# Mutating a nanobody against an Mga helix-turn-helix domain-containing protein

Target, the Mga helix-turn-helix domain-containing protein from an Erysipelotrichaceae bacterium: MVLTMINNRQRLLIKYLIRESDYKPMKYFSELVNVSVKTLSRDLKCISSFLADYNVSIETKRSKGIKLSLSSAKGLDIVNYLQANENLI

Starting nanobody binder, numbered sequentially along the chain: QVQLQESGGGLVQAGGSLRLSCVASGRTDGLNYMVWFRQAPGKERKFVAAIYGGLTGYAESVKGRFTISRDNAKNTVHLQMNSLKPEDTAVYYCHSRDYRTGVNYWGKGTQVTVSS

In silico complex, binder last:
Amino acid sequence: MVLTMINNRQRLLIKYLIRESDYKPMKYFSELVNVSVKTLSRDLKCISSFLADYNVSIETKRSKGIKLSLSSAKGLDIVNYLQANENLI
Amino acid sequence: QVQLQESGGGLVQAGGSLRLSCVASGRTDGLNYMVWFRQAPGKERKFVAAIYGGLTGYAESVKGRFTISRDNAKNTVHLQMNSLKPEDTAVYYCHSRDYRTGVNYWGKGTQVTVSS
Repeated sequence: MVLTMINNRQRLLIKYLIRESDYKPMKYFSELVNVSVKTLSRDLKCISSFLADYNVSIETKRSKGIKLSLSSAKGLDIVNYLQANENLI
Repeated sequence: QVQLQESGGGLVQAGGSLRLSCVASGRTDGLNYMVWFRQAPGKERKFVAAIYGGLTGYAESVKGRFTISRDNAKNTVHLQMNSLKPEDTAVYYCHSRDYRTGVNYWGKGTQVTVSS
């Protein structure tokens, strides 16, 4: 059982990604979490394996940006993870 | 408690369209997502589509033909089914789970029959 640990900024990034139903540029997200696009790119690499454990992928489309998609009901378990960790201060 | 109710099923010719709805009522504040499953006679229930916030997902067999969406009321989720095929014939169920209690909720299902 592999759960990749993610930091608070990366958790926030996932929440912003889940909110969007369409592709958004990298810059859109980097501004929401107050980091450079370079830092955001590193964050996306870190969360990619975490998301893959939930059957959630980061889709990239040239000139449009990124979004999340899921391929099974397992991807909805990410909801429970995010809400459980909001109660950990 | 929570009640889930599907509607919009029926008989349609291949190539046609149907729009299913799932309405949640009762204590729905613990339900953050909705999933459509389908079950053909003698087969296991299979995932069709899911929605949570902006995150959506589809089984490969329906991707590009089916679209899941949430109504303005937020208590209703729709499944738009286009380019229907005989293999889409099944009972369609909506499902959710209360994230606080772990209790699963299922609707009673709506029959979709696609004739050739």

Every structure here, and every gain, loss or tie in binding, is computed rather than measured.

Trial 1. The binder mutations p.Tyr33Met/p.Tyr99Asn replace CDR1 and CDR3 rings that rest on target Leu76 and Gln83, respectively. On this prediction, they would make binding far weaker. The variant cannot be placed reliably, perhaps because smaller side chains cover the target helix poorly. The starting design remains the template, the best so far.

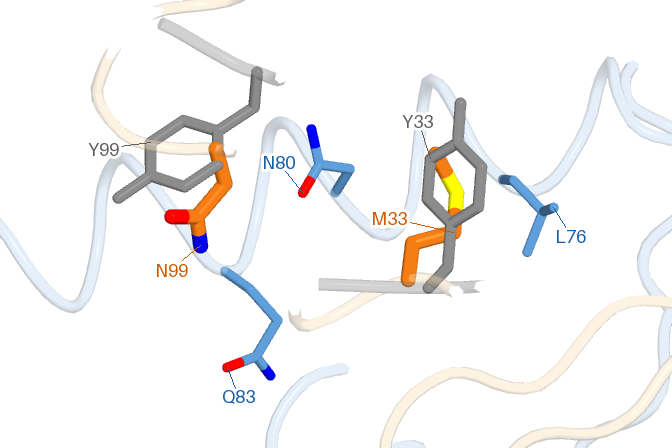
The p.Tyr33Met/p.Tyr99Asn sites with target Leu76, Asn80 and Gln83, with old side chains gray, new ones orange and target residues blue. Only one of the repeated predictions is pictured each time, with dashes for its possible hydrogen bonds; the text goes by what most predictions agree on, which may be fewer bonds.

Trial 2. In p.Asn32Lys/p.Tyr52Phe, the CDR1 asparagine grazes target Val79 and Gln83, while the CDR2 tyrosine lies against Ile18, Leu76 and Val79. Predicted binding is essentially unaffected, and the template stays. Lys32 makes no steady contact, and Phe52 keeps target Ile18 and Val79 but loses Leu76. The tyrosine hydroxyl seems dispensable.

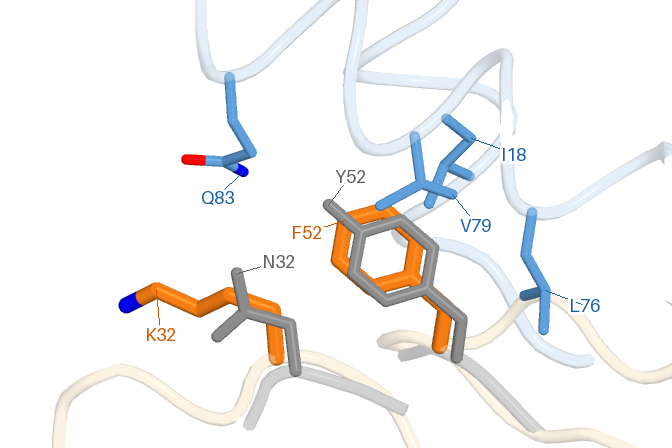
The p.Asn32Lys/p.Tyr52Phe sites with target Ile18, Leu76, Val79 and Gln83.

Trial 3. Next, p.Gly54Asn/p.Arg97Gln changes a CDR2 glycine that hydrogen-bonds backbone to backbone with target Ile18, and a CDR3 arginine that brushes Asn80. Introduced into this binder, the pair is a large predicted setback and is dropped. No dependable complex emerges. Glycine permits backbone angles that other residues resist, and the loop may need them.

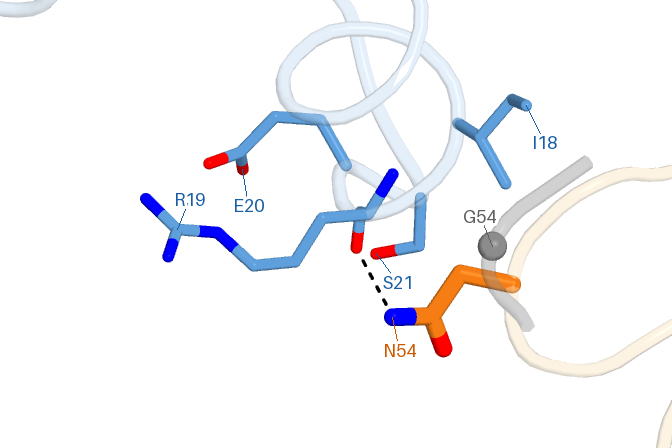
The p.Gly54Asn site with target Ile18, Arg19, Glu20 and Ser21.

Trial 4. The pair p.Ala50Ile/p.Gly54Arg enlarges two CDR2 residues, one touching target Leu76 and the other bonded to the Ile18 backbone. The model expects binding to fall sharply, so the template stands. The binder's placement is uncertain, and either larger side chain could crowd a close fit.

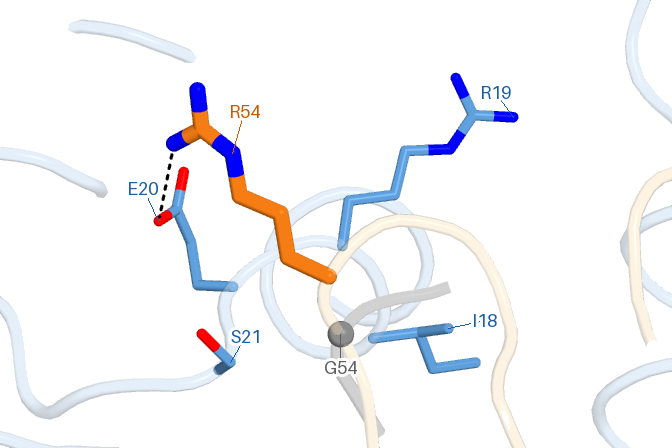
The p.Gly54Arg site with target Ile18, Arg19, Glu20 and Ser21.

Trial 5. With p.Gly54Ala/p.Gly57Arg, CDR2 gives up the glycine bonded to target Ile18 and another that skims Leu70. The short version: likely much worse binding, and neither is kept. No trustworthy pose results. Even a methyl group may be too much at binder position 54, though the arginine could equally be responsible.

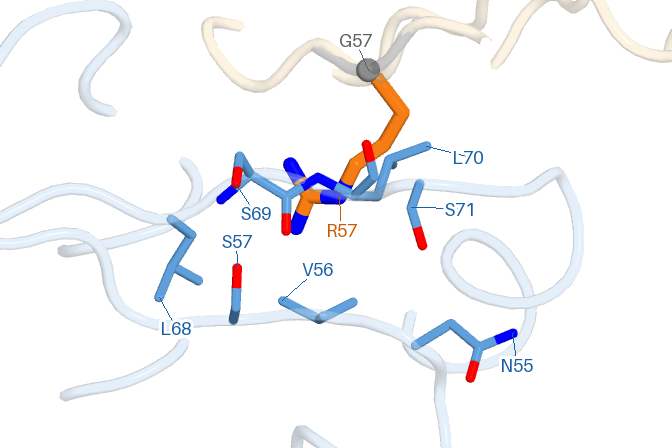
The p.Gly57Arg site, with the variant laid onto the template's pose, near target Leu68, Ser69, Leu70 and Ser71.

Trial 6. In p.Tyr33Trp/p.Tyr52Ala, the first tyrosine contacts target Leu76 and the second Ile18, Leu76 and Val79. The variant's engagement with the target likely intensifies, and it becomes the template. Trp33 covers target Leu76 and Val79 and hydrogen-bonds to Asn80, while Ala52 retains only Val79. An indole offers both a broad nonpolar face and an NH donor, and the alanine may make room for it, but neither mutation is tested alone.

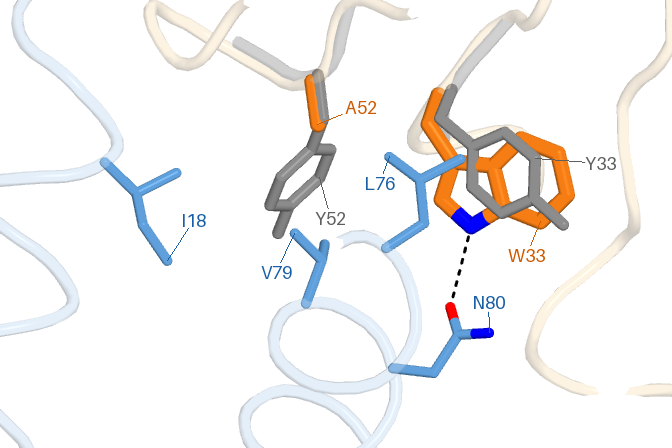
The p.Tyr33Trp/p.Tyr52Ala sites with target Ile18, Leu76, Val79 and Asn80.

Trial 7. The CDR2 mutations p.Ala50Glu/p.Leu55Phe replace an alanine against target Leu76 and a leucine that nestles among Ile18, Leu68, Ser69 and Leu70, its backbone bonded to Ile18. On this prediction, binding would be far weaker, so both are discarded. The model finds no convincing arrangement. A charge beside target Leu76 could be costly, as could a rigid ring in the leucine's niche.

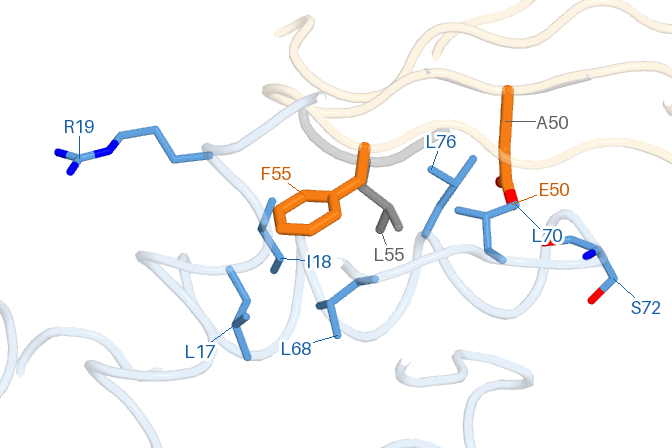
The p.Ala50Glu/p.Leu55Phe sites, with the variant laid onto the template's pose, near target Ile18, Leu68, Leu70 and Leu76.

Trial 8. The pair p.Gly54Leu/p.Gly57Ser alters the binder glycines that bond to target Ile18 and lightly touch Leu70. Modelled binding suffers badly, and the template is unchanged. The complex is again unresolved, consistent with a loop that needs glycine's flexibility or small size at one or both sites.

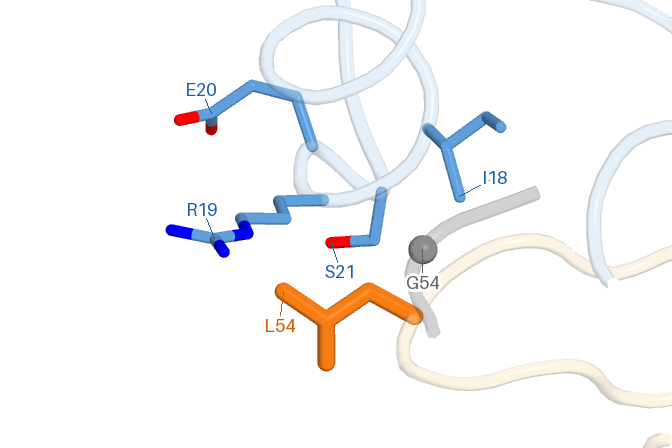
The p.Gly54Leu site with target Ile18, Arg19, Glu20 and Ser21.

Trial 9. In p.Val35Tyr/p.Arg97Thr, the CDR1 valine sits against target Leu76 and the CDR3 arginine just reaches Asn80. Introduced together, they are a major setback for predicted binding and are set aside. No reliable pose remains. Tyrosine may be too bulky for the valine's space, though the threonine's share is unknown.

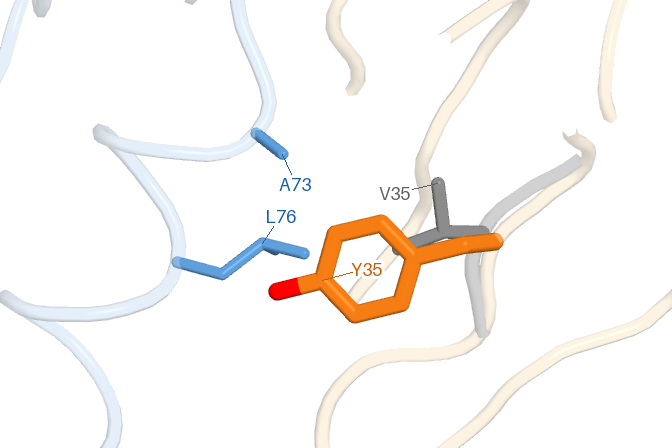
The p.Val35Tyr site, with the variant laid onto the template's pose, near target Ala73 and Leu76.

Trial 10. Both mutations in p.Arg97Tyr/p.Tyr99His lie in CDR3, where the arginine grazes target Asn80 and the tyrosine leans on Gln83. The model expects binding to hold, and the template is retained. Both new rings only brush target Asn80, and the close Gln83 contact goes. This edge of the interface appears to allow some variation.

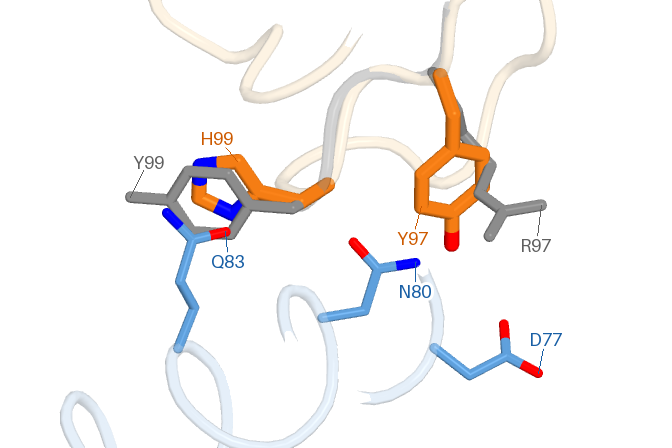
The p.Arg97Tyr/p.Tyr99His sites with target Asp77, Asn80 and Gln83.

Trial 11. With p.Gly53Ala/p.Leu55Gln, CDR2 changes a glycine that skims target Ile18 and the leucine lodged between Ile18 and the Leu68 to Leu70 strand. In short, binding is likely much worse, and the template stays. The binder has no well-defined position. A polar amide probably suits this greasy niche poorly, and the alanine may contribute too.

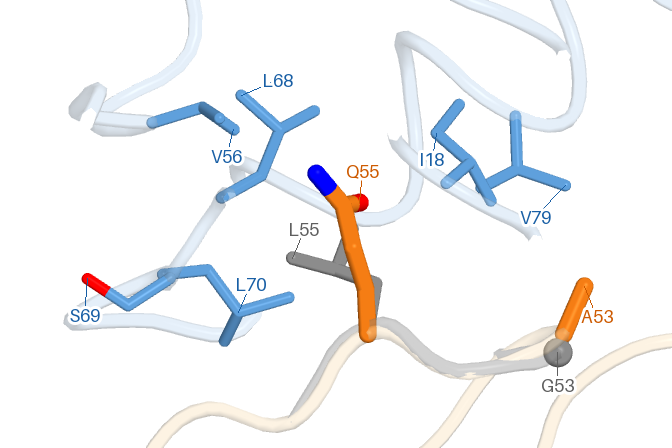
The p.Gly53Ala/p.Leu55Gln sites, with the variant laid onto the template's pose, near target Ile18, Leu68, Ser69 and Leu70.

Trial 12. The pair p.Gly54Leu/p.Gly57Val puts branched nonpolar side chains on the binder glycines beside target Ile18 and Leu70. The variant's engagement likely fades steeply, and it is not kept. As with serine at position 57, no credible complex forms, which casts suspicion on the shared Leu54 without isolating it.

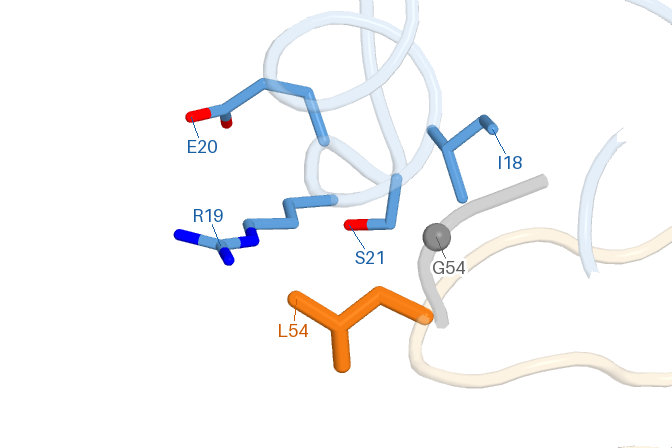
The p.Gly54Leu site with target Ile18, Arg19, Glu20 and Ser21.

Trial 13. In p.Asn32Tyr/p.Tyr58Phe, the CDR1 asparagine lightly touches target Val79 and Gln83, and the CDR2 tyrosine brushes Leu70 and Ser71. On this prediction, the pair would make binding stronger, and the variant becomes the template. Tyr32 now lies firmly against target Val79 and Gln83, and Phe58 forms a backbone hydrogen bond with Leu70, although binder Ala50 loses its Leu76 contact. Better coverage of the helix and a closer fit to the strand could both help. The new bond involves only main-chain atoms, so any effect of the phenylalanine side chain on it is indirect.

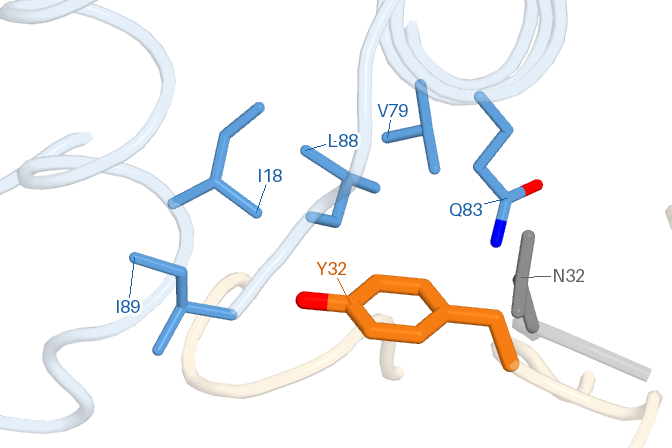
The p.Asn32Tyr site with target Ile18, Val79, Gln83, Leu88 and Ile89.

Trial 14. The CDR2 pair p.Gly53Glu/p.Thr56Val replaces a glycine grazing target Ile18 and a threonine whose backbone bonds to Leu70. Predicted binding suffers, and the template stands. Val56 keeps the bond, and Glu53 gains contact with target Ile18 and Arg19, so the contacts do not explain the decline. Loop strain or the missing threonine hydroxyl might.

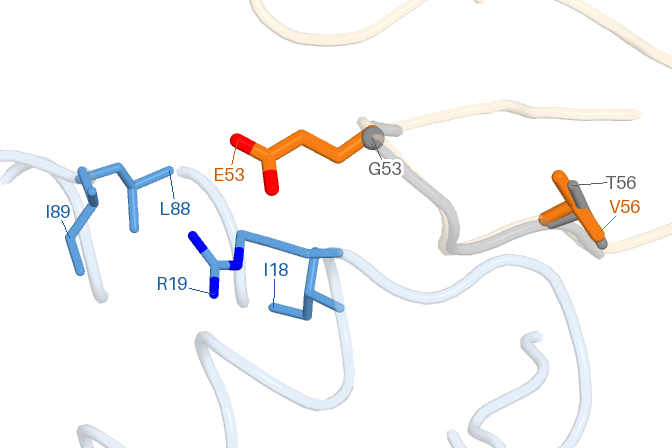
The p.Gly53Glu/p.Thr56Val sites with target Ile18, Arg19, Leu88 and Ile89.

Trial 15. With p.Trp33Gln/p.Gly57Phe, the binder exchanges the indole that covers target Leu76 and Val79 and bonds to Asn80, plus the glycine near Leu70. Introduced here, they are a severe predicted setback and are dropped. The pose becomes uncertain. Glutamine can donate a hydrogen bond but lacks the broad nonpolar face, and phenylalanine may crowd the strand.

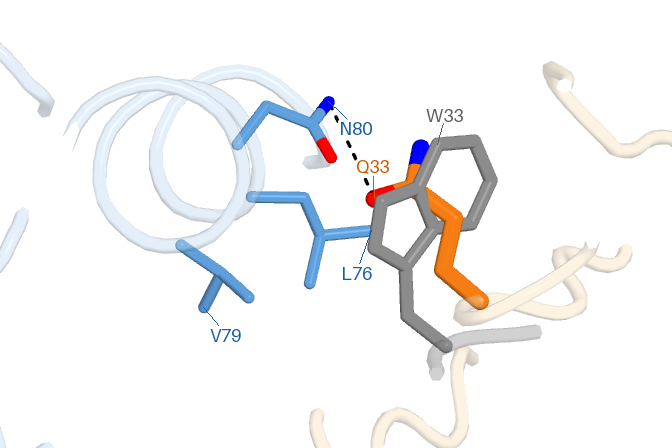
The p.Trp33Gln site with target Leu76, Val79 and Asn80.

Trial 16. In CDR1, p.Tyr32Val/p.Val35Ile changes the ring on target Val79 and Gln83 and a valine that now only skims Leu76. The model expects binding to fall a long way, so the template is kept. Yet Val32 reaches the same target residues, and Ile35 presses against Leu76. The contacts leave this unexplained, though lost aromatic surface or crowding is plausible.

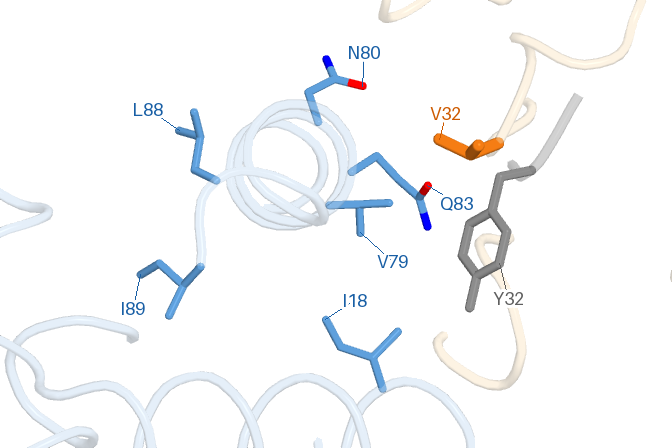
The p.Tyr32Val site with target Ile18, Val79, Asn80 and Gln83.

Trial 17. The pair p.Gly57Leu/p.Tyr99Ile replaces the CDR2 glycine beside target Leu70 and the CDR3 ring on Gln83. The short version: likely far worse binding, and neither is carried forward. No dependable pose is found. Histidine was tolerated at binder position 99, so that site may prefer a ring, or the lost glycine may be the cause.

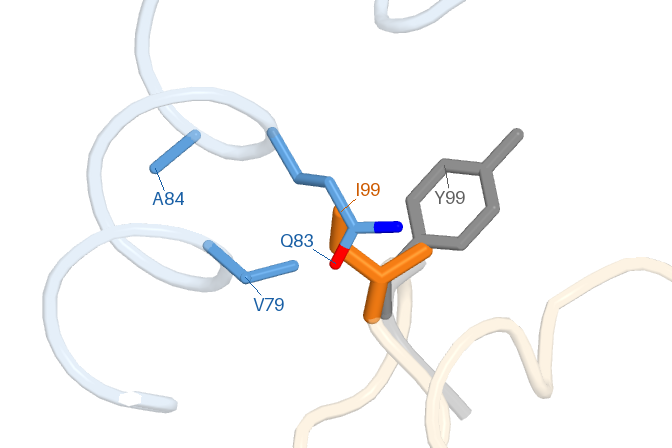
The p.Tyr99Ile site, with the variant laid onto the template's pose, near target Val79, Gln83 and Ala84.

The best design comes from trial 13 and carries p.Asn32Tyr/p.Tyr33Trp/p.Tyr52Ala/p.Tyr58Phe. It is predicted to bind far better than the starting nanobody, with a confidently modelled interface.

Final sequence: QVQLQESGGGLVQAGGSLRLSCVASGRTDGLYWMVWFRQAPGKERKFVAAIAGGLTGFAESVKGRFTISRDNAKNTVHLQMNSLKPEDTAVYYCHSRDYRTGVNYWGKGTQVTVSS

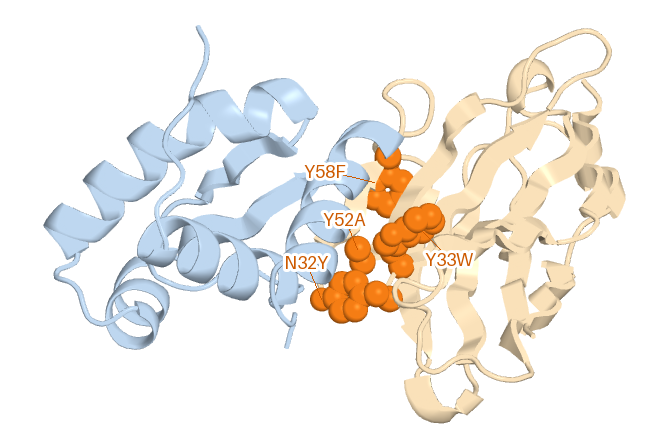
The whole final complex, with the target pale blue, the binder pale orange and side chains that differ from the start as orange spheres.

Against the target helix bearing Leu76, Val79, Asn80 and Gln83, the predictions favor broad aromatic side chains: binder Tyr32, Trp33 with its hydrogen bond to Asn80, and a ring at position 99. A small residue at binder position 52 suits the tryptophan-containing design.

Along target Ile18, Arg19 and the Leu68 to Leu70 strand, they favor a close backbone fit. Binder Gly54, Leu55, Thr56 and Phe58 supply main-chain hydrogen bonds, and Leu55 adds a nonpolar side chain of apparently suitable size. From the framework, Phe47 covers target Leu70 through Ala73, and Lys63 forms a salt bridge with target Glu59, though neither was varied.

The predictions argue against replacing binder Gly53, Gly54, Leu55 or Gly57, enlarging Ala50 or Val35, or giving up the ring at position 33. Because every trial pairs two mutations, these cautions are inferences, best supported for Gly54 and Gly57, where many different replacements all accompany large predicted losses.